# Tuning a nanobody against ribosomal protein uL24

The target is the bacterial large ribosomal subunit protein uL24, or possibly one domain of it: MHVKKGDSIIVLTGEDRGKTGRVLLTIPKRNRVIVEGINFVIRHTRPTQTSPQGGRIQKEAPIHASNVRVISEG

The starting binder is a nanobody (VHH): EVQLVESGGGLVQPGGSLRLSCTASGMISNIEMMGWYRQAPGNQRELAATILSGGVPVYADSVKGRFTISRDKNTVYLQMNSLKPEDTAVYYCHLDRRVGAHGNKQYWGQGTQVTVSS

This is the structural model for those sequences.
Amino acid sequence: MHVKKGDSIIVLTGEDRGKTGRVLLTIPKRNRVIVEGINFVIRHTRPTQTSPQGGRIQKEAPIHASNVRVISEG
Amino acid sequence: EVQLVESGGGLVQPGGSLRLSCTASGMISNIEMMGWYRQAPGNQRELAATILSGGVPVYADSVKGRFTISRDKNTVYLQMNSLKPEDTAVYYCHLDRRVGAHGNKQYWGQGTQVTVSS
Repeated sequence: MHVKKGDSIIVLTGEDRGKTGRVLLTIPKRNRVIVEGINFVIRHTRPTQTSPQGGRIQKEAPIHASNVRVISEG
Repeated sequence: EVQLVESGGGLVQPGGSLRLSCTASGMISNIEMMGWYRQAPGNQRELAATILSGGVPVYADSVKGRFTISRDKNTVYLQMNSLKPEDTAVYYCHLDRRVGAHGNKQYWGQGTQVTVSS
């Protein structure tokens, strides 16, 4: 995998094409990365003892590493 | 083999302008990015400006509003206005093309010096 945690990347495909962000996490087995500010999805969290009503949160979801390029090493 | 031929660098005063150009010699398909990275002494090489396939320009925050990138076929141009001493660097022409479904190949110029000094 050509991308490591801390790198800044540019997105080459999809609705986030042209956006940049820093790599928060790599998932080498699936050739995927999680990038700050990129590929947000809405999660509906289940009720728990600490959050009995649940809720809605936005989190970055993984994207395929072949769809990014490193623009600055972290 | 693809070669990138750069021109347009030089010495200018703060607030001045330069126009860089870069031509890819040879025919290449599937160009994904074409533009410039820059490297100041003691720093890592960083993206300054690039054009993605489909004509989408992308700029580093430090140059937005001052630099304008454009592309005509295999030639890319960088108009650099309102230059600051912080823009002093070697500017490397860069081209990235897709190879297959998940691969790429990158090409780099030899670099052109831009110096902004009073």

The site on the target includes the strand residues I10, V11, G18, R69, V70, I71 and S72, and the loop residues H2, L12, T13, R17, H64, S66, N67 and E73. It mixes nonpolar patches with two arginines. The nanobody meets it with all three CDR loops and with framework residues Y37 and L47, which hydrogen-bond to the backbone of target V70 and I71, respectively.

Every structure here, and every verdict on whether binding rises, falls or holds, comes from computation rather than measurement. Each mutant is built from and compared with the reference, the leading design at that point. Changes are always in the binder, and residues are numbered sequentially along each chain, not by an antibody scheme.

## L52→W

What happens when L52 in CDR2, which rests against target I10 and R17, becomes tryptophan?

The mutant is expected to be a much weaker binder and is set aside. It cannot be placed reliably on the target. The large, rigid ring may not fit where leucine does.

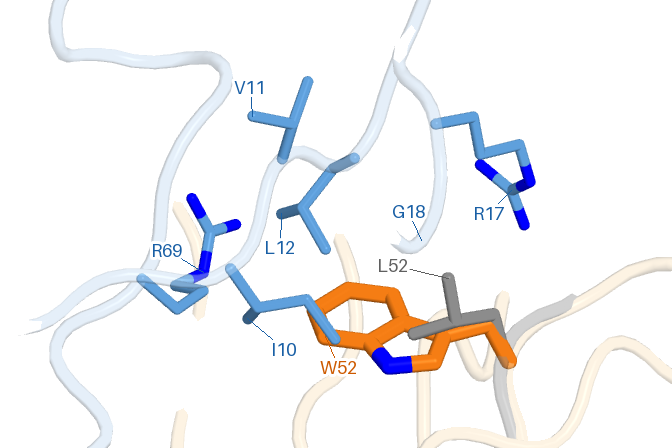
L52→W laid onto the reference pose near target I10, L12 and R17, with the old side chain gray, the new one orange and target residues blue. In every panel, a dashed line is a polar contact in that particular model; the text counts only contacts that most of the models share.

## S53→N and R98→G

S53 in CDR2 hydrogen-bonds to target R17 through both backbone and side chain, while R98 in CDR3 lies near the like-charged target R69. How do asparagine and glycine fare in their places?

Much weaker binding is expected, so neither is kept. No dependable complex emerges. Any relief of charge repulsion may be outweighed by a looser CDR3 or a disturbed contact with R17, but the two changes cannot be separated.

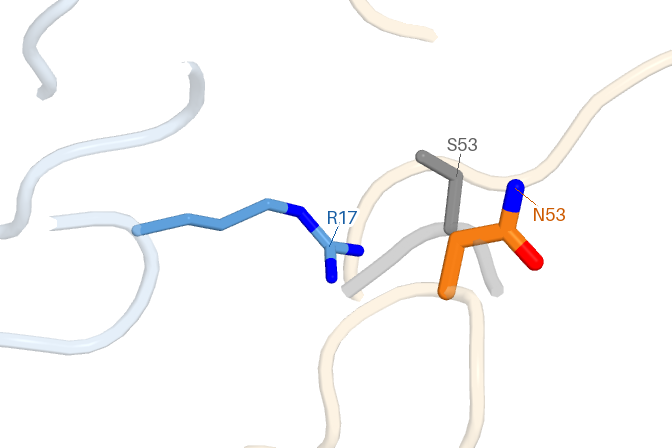
S53→N beside target R17.

## N104→Y

N104 in CDR3 lies against target R69. What does tyrosine do here?

This mutant is expected to be a stronger binder and becomes the reference. Y104 keeps the contact with R69 and also reaches target H2. An aromatic ring offers a broad face to both arginine and histidine, which probably explains the gain.

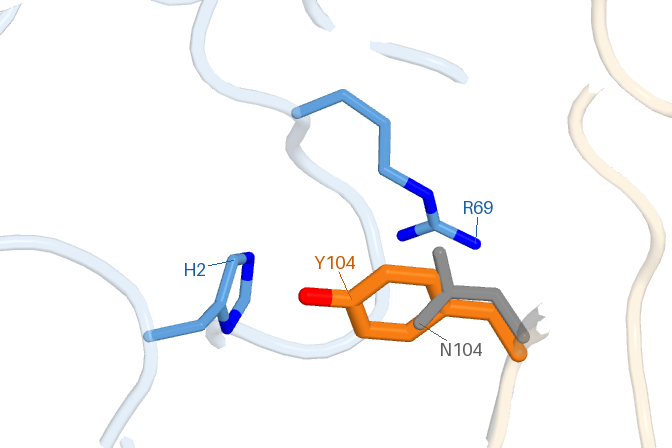
N104→Y with target H2 and R69.

## M33→R

How does arginine compare with M33 of CDR1, which touches target I10, L12 and R69?

It is expected to make a far weaker binder, and methionine stays. R33 only grazes target I10, R69, V70 and I71, and the framework hydrogen bonds from Y37 and L47 disappear. A positive charge between nonpolar residues and another arginine likely pushes the interface out of position.

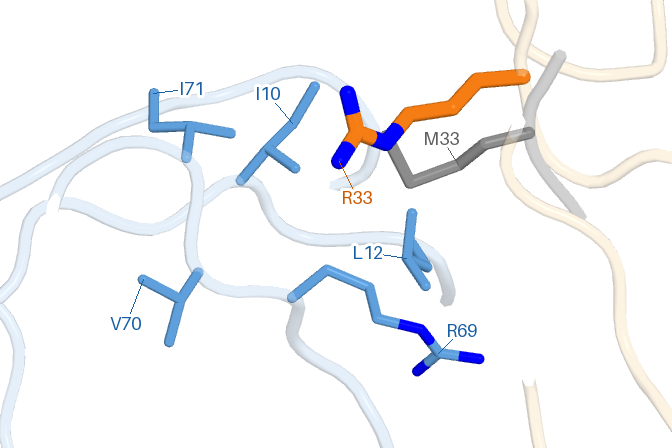
M33→R among target I10, L12, R69, V70 and I71.

## H102→L and Y104→T

In CDR3, H102 touches target S66, and Y104 lies against target H2 and R69. What if they become leucine and threonine?

The prediction is a much weaker binder, and the reference stands. The mutant has no well-defined position on the target. Removing the ring at 104 is a plausible cause, though the loss of histidine may also matter.

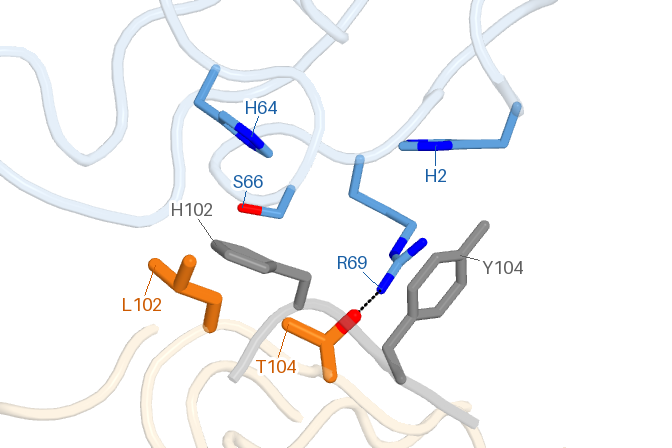
Y104→T and H102→L near target H2, H64, S66 and R69.

## V58→N

V58 in CDR2 contacts target I10 and G18 in the reference. What follows from putting asparagine there?

A weaker binder is expected, so valine remains. N58 hydrogen-bonds to the backbone of G18 but gives up I10, while Y37 and L47 lose their hydrogen bonds and M33 leaves target L12. The new polar bond seems a poor trade for nonpolar contact.

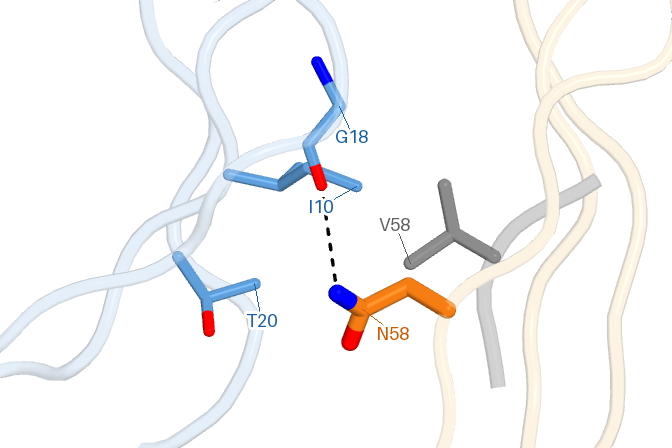
V58→N with target I10, G18 and T20.

## V58→Y

And if the same valine, beside target I10 and G18, becomes tyrosine?

The mutant is expected to bind about as well, and the reference is unchanged. Y58 covers target I10, T20 and I71, and Y104 gains a hydrogen bond to target H2. However, M33 loses contact with I10 and Y37 with I71, so the ring may simply take over surface from its neighbors.

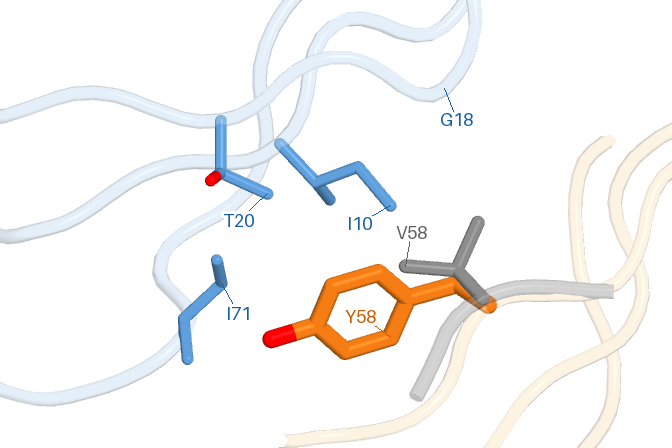
V58→Y with target I10, G18, T20 and I71.

## G103→S

G103 in CDR3 has no lasting contact with the target. What is the effect of serine?

The result is expected to be a stronger binder, and it takes over as the reference. S103 makes no lasting contact either, but R98 now hydrogen-bonds to the backbone of target S66, and Y104 to target H2. M33 loses target L12 and V58 loses target G18. Serine is less flexible than glycine and may steady the loop, an indirect benefit.

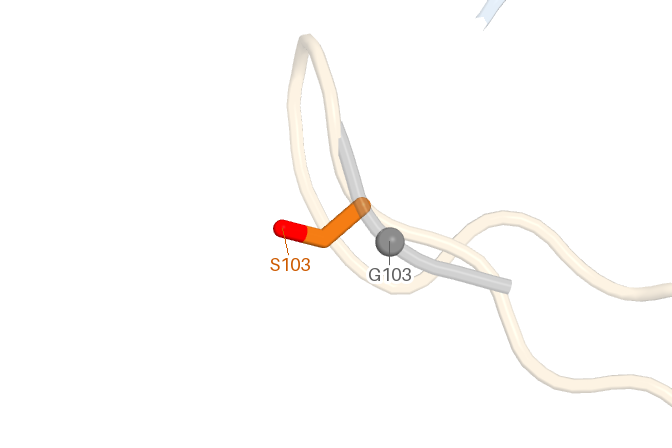
G103→S, with no target residue near enough to be drawn.

## V56→L and Y104→F

V56 in CDR2 makes no persistent target contact, while Y104 touches target H2 and R69 and hydrogen-bonds to H2. How do leucine and phenylalanine compare?

Together they are expected to give a stronger binder, and both enter the reference. F104 keeps both partners without the hydrogen bond, L56 brushes target R17 and G18, and M33 regains target L12. The tyrosine hydroxyl appears dispensable, but neither change can be credited alone.

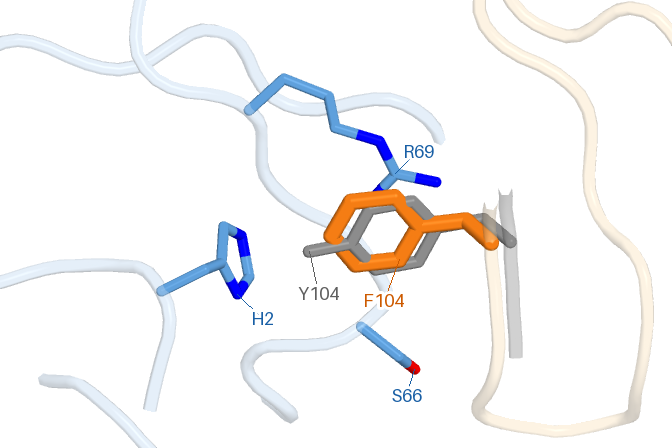
Y104→F near target H2, S66 and R69.

## V58→A

V58 now touches only target I10. What does shortening it to alanine do?

Predicted binding falls sharply, and the change is dropped. A58 hardly reaches target I10 and G18. M33 loses target L12 and R69, and the Y37 hydrogen bond moves from the backbone of target V70 to that of I71. Taken with asparagine and tyrosine, this suggests that position 58 needs enough nonpolar bulk to cover I10.

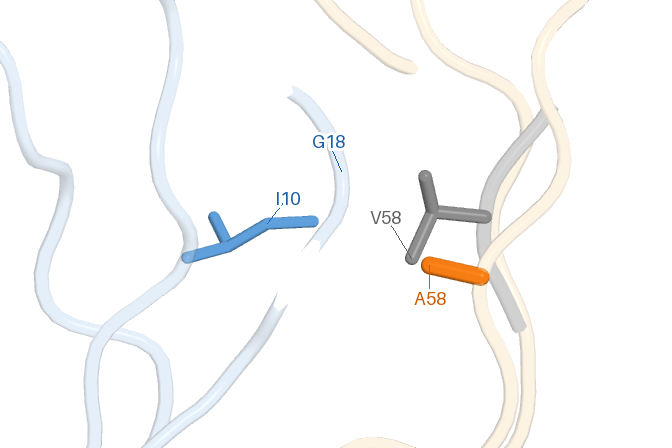
V58→A near target I10 and G18.

## L52→E

How does glutamate do in place of L52, which sits against target I10 and R17?

The mutant is expected to be a far weaker binder, so leucine stays. No convincing bound arrangement is found. Glutamate could in principle pair with R17, but it would also put a charge against I10. With the tryptophan result, this points to a need for a nonpolar side chain of moderate size.

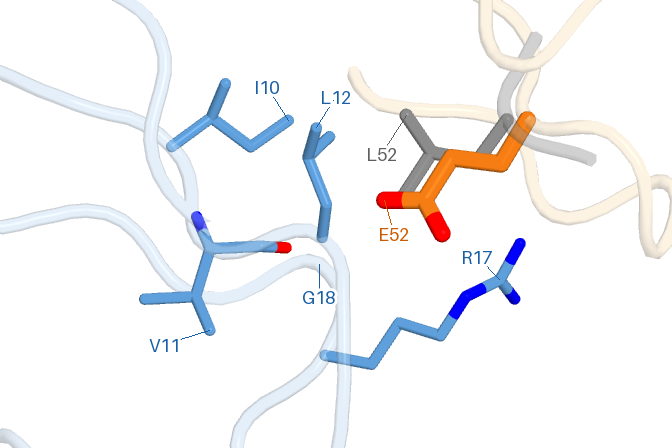
L52→E laid onto the reference pose near target I10, L12 and R17.

## T50→A

T50 in CDR2 makes only glancing contact with target I10. What does alanine change?

Expected binding is about the same, and the reference keeps threonine. A50 has no regular target contact, and binder E32 and M33 both lose target L12. The threonine side chain seems to contribute little.

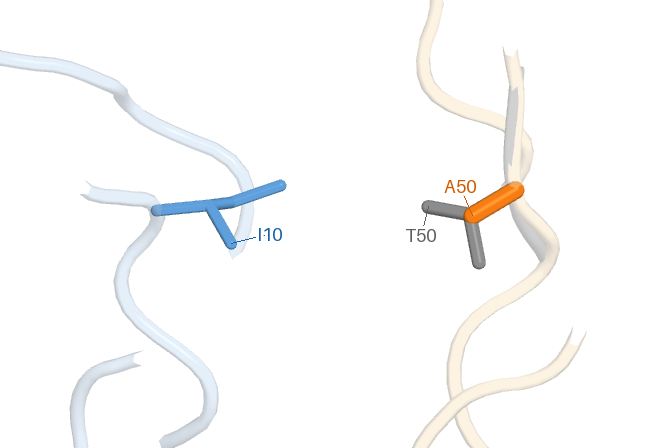
T50→A near target I10.

## S53→A

S53 hydrogen-bonds to target R17 through its side chain and its backbone. What happens with alanine?

The mutant is expected to be a comparable binder, and serine is retained. A53 loses the side-chain bond but keeps the backbone one, suggesting that the loop's position matters more than the hydroxyl.

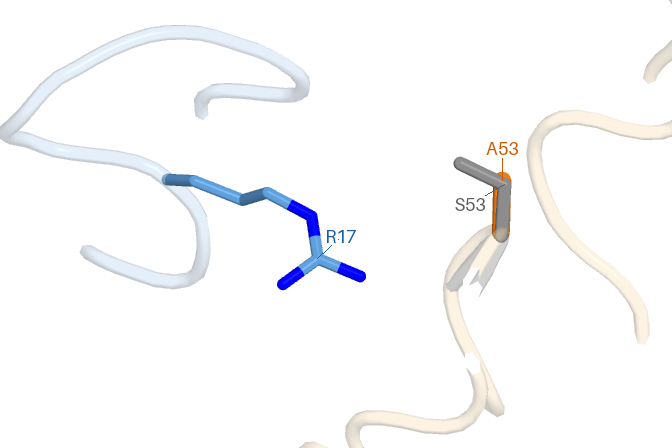
S53→A beside target R17.

## M33→S and F104→S

M33 contacts target I10, L12 and R69, and F104 contacts target H2 and R69. How does serine fare at both positions?

A much weaker binder is expected, and the pair is discarded. S33 only skims L12, while S104 hydrogen-bonds to R69. Binder S53 and H102 lose hydrogen bonds to target R17 and S66. New contacts appear, including a hydrogen bond from binder Q44 to target E73, but they apparently cannot replace two large nonpolar side chains.

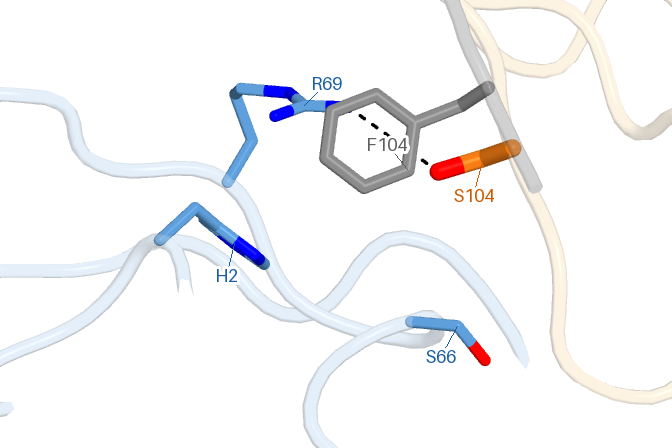
F104→S near target H2, S66 and R69.

## L52→R and F104→M

What if arginine replaces L52, next to target I10 and R17, and methionine replaces F104, next to target H2 and R69?

This combination is expected to be a far weaker binder and is not adopted. Its placement on the target is uncertain. R52 would bring like charge toward R17, and M104 lacks a ring; either or both could be responsible.

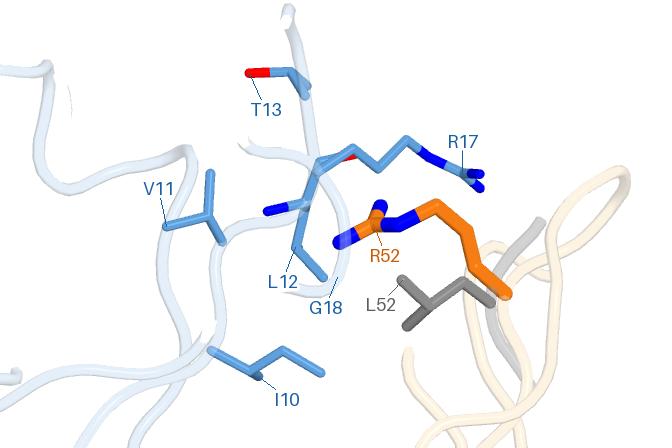
L52→R laid onto the reference pose near target I10, L12 and R17.

## D96→E and F104→Q

D96 in CDR3 lies against target R69 and forms a salt bridge with it, while F104 touches target R69 and H2. What do glutamate and glutamine bring?

They are expected to weaken binding greatly, leaving the reference as it is. E96 keeps the salt bridge but not the snug contact, and Q104 turns to hydrogen-bond with the backbone of target S66. Binder Q44 and Q106 reach target E73 and R69, but M33 loses target I10 and L12, and Y37 loses its contact with target I71. Preserving the charge pair seems insufficient when the surrounding fit shifts.

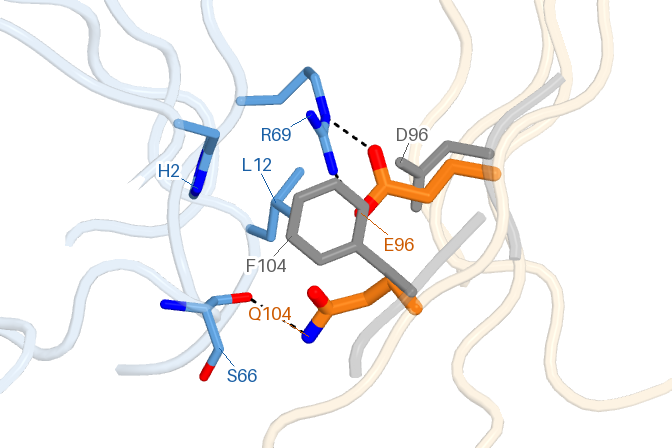
F104→Q and D96→E near target H2, L12, S66 and R69.

## L56→R and D96→S

L56 lightly touches target R17 and G18, and D96 pairs with target R69. How does the binder respond to arginine at 56 and serine at 96?

It is expected to be much weaker, and neither change carries forward. No reliable complex is obtained. Adding positive charge near R17 and removing the partner of R69 could both hurt, though their shares are unknown.

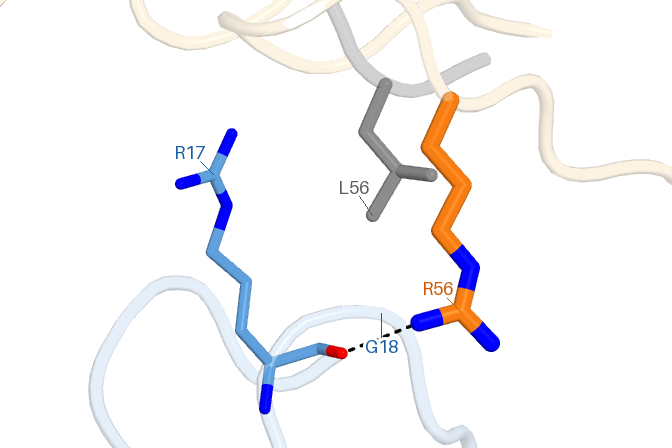
L56→R near target R17 and G18.

## L52→D and S53→Y

L52 leans on target I10 and R17, and S53 hydrogen-bonds to R17. What comes of aspartate and tyrosine here?

The mutant is expected to be a far weaker binder, so the reference holds. It settles into no clear position. Aspartate probably shares glutamate's difficulty beside I10, and tyrosine may add crowding.

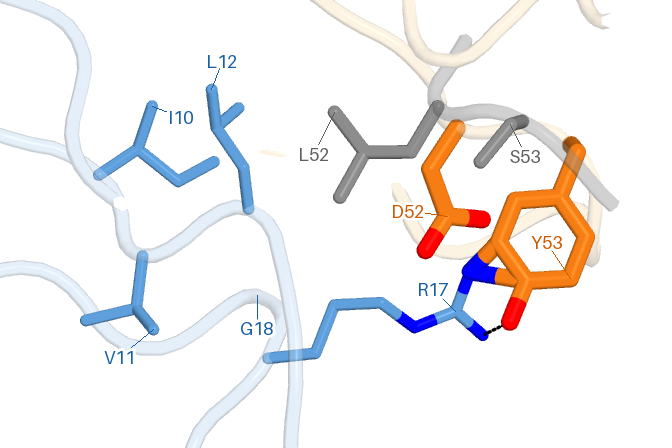
L52→D and S53→Y near target I10, L12 and R17.

## The resulting design

The best design overall carries V56→L, G103→S and N104→F: EVQLVESGGGLVQPGGSLRLSCTASGMISNIEMMGWYRQAPGNQRELAATILSGGLPVYADSVKGRFTISRDKNTVYLQMNSLKPEDTAVYYCHLDRRVGAHSFKQYWGQGTQVTVSS

It is expected to be a much stronger binder than the starting nanobody, and its interface is predicted with confidence. In CDR3, F104 lies against target H2 and R69, R98 hydrogen-bonds to target S66 and N67, and H102 touches target H64 and hydrogen-bonds to S66.

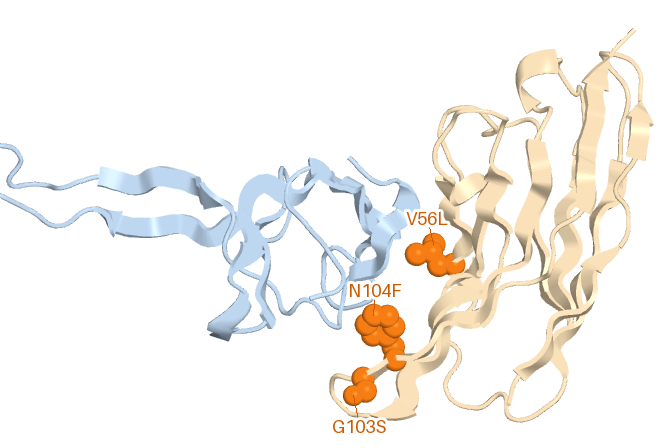
The whole final complex, with the target pale blue, the binder pale orange and the side chains that differ from the start as orange spheres.

## What this target wants from a binder

The predictions favor nonpolar cover for target I10 and L12. That means methionine at binder position 33, leucine at 52, and valine or the larger tyrosine at 58. They also favor a setting in which framework Y37 and L47 keep their hydrogen bonds to the backbone of target V70 and I71.

Around target R69, they favor an aromatic ring at 104 that also reaches target H2. D96 is worth keeping as the salt-bridge partner, although it is never changed alone. Serine is preferred to glycine at 103, leucine at 56 is supported only together with F104, and positions 50 and 53 each tolerate alanine.

The predictions argue against charge or a bulky ring at 52, arginine at 33, and alanine or asparagine at 58. Trading nonpolar contact for a new hydrogen bond is generally expected to weaken binding at this site.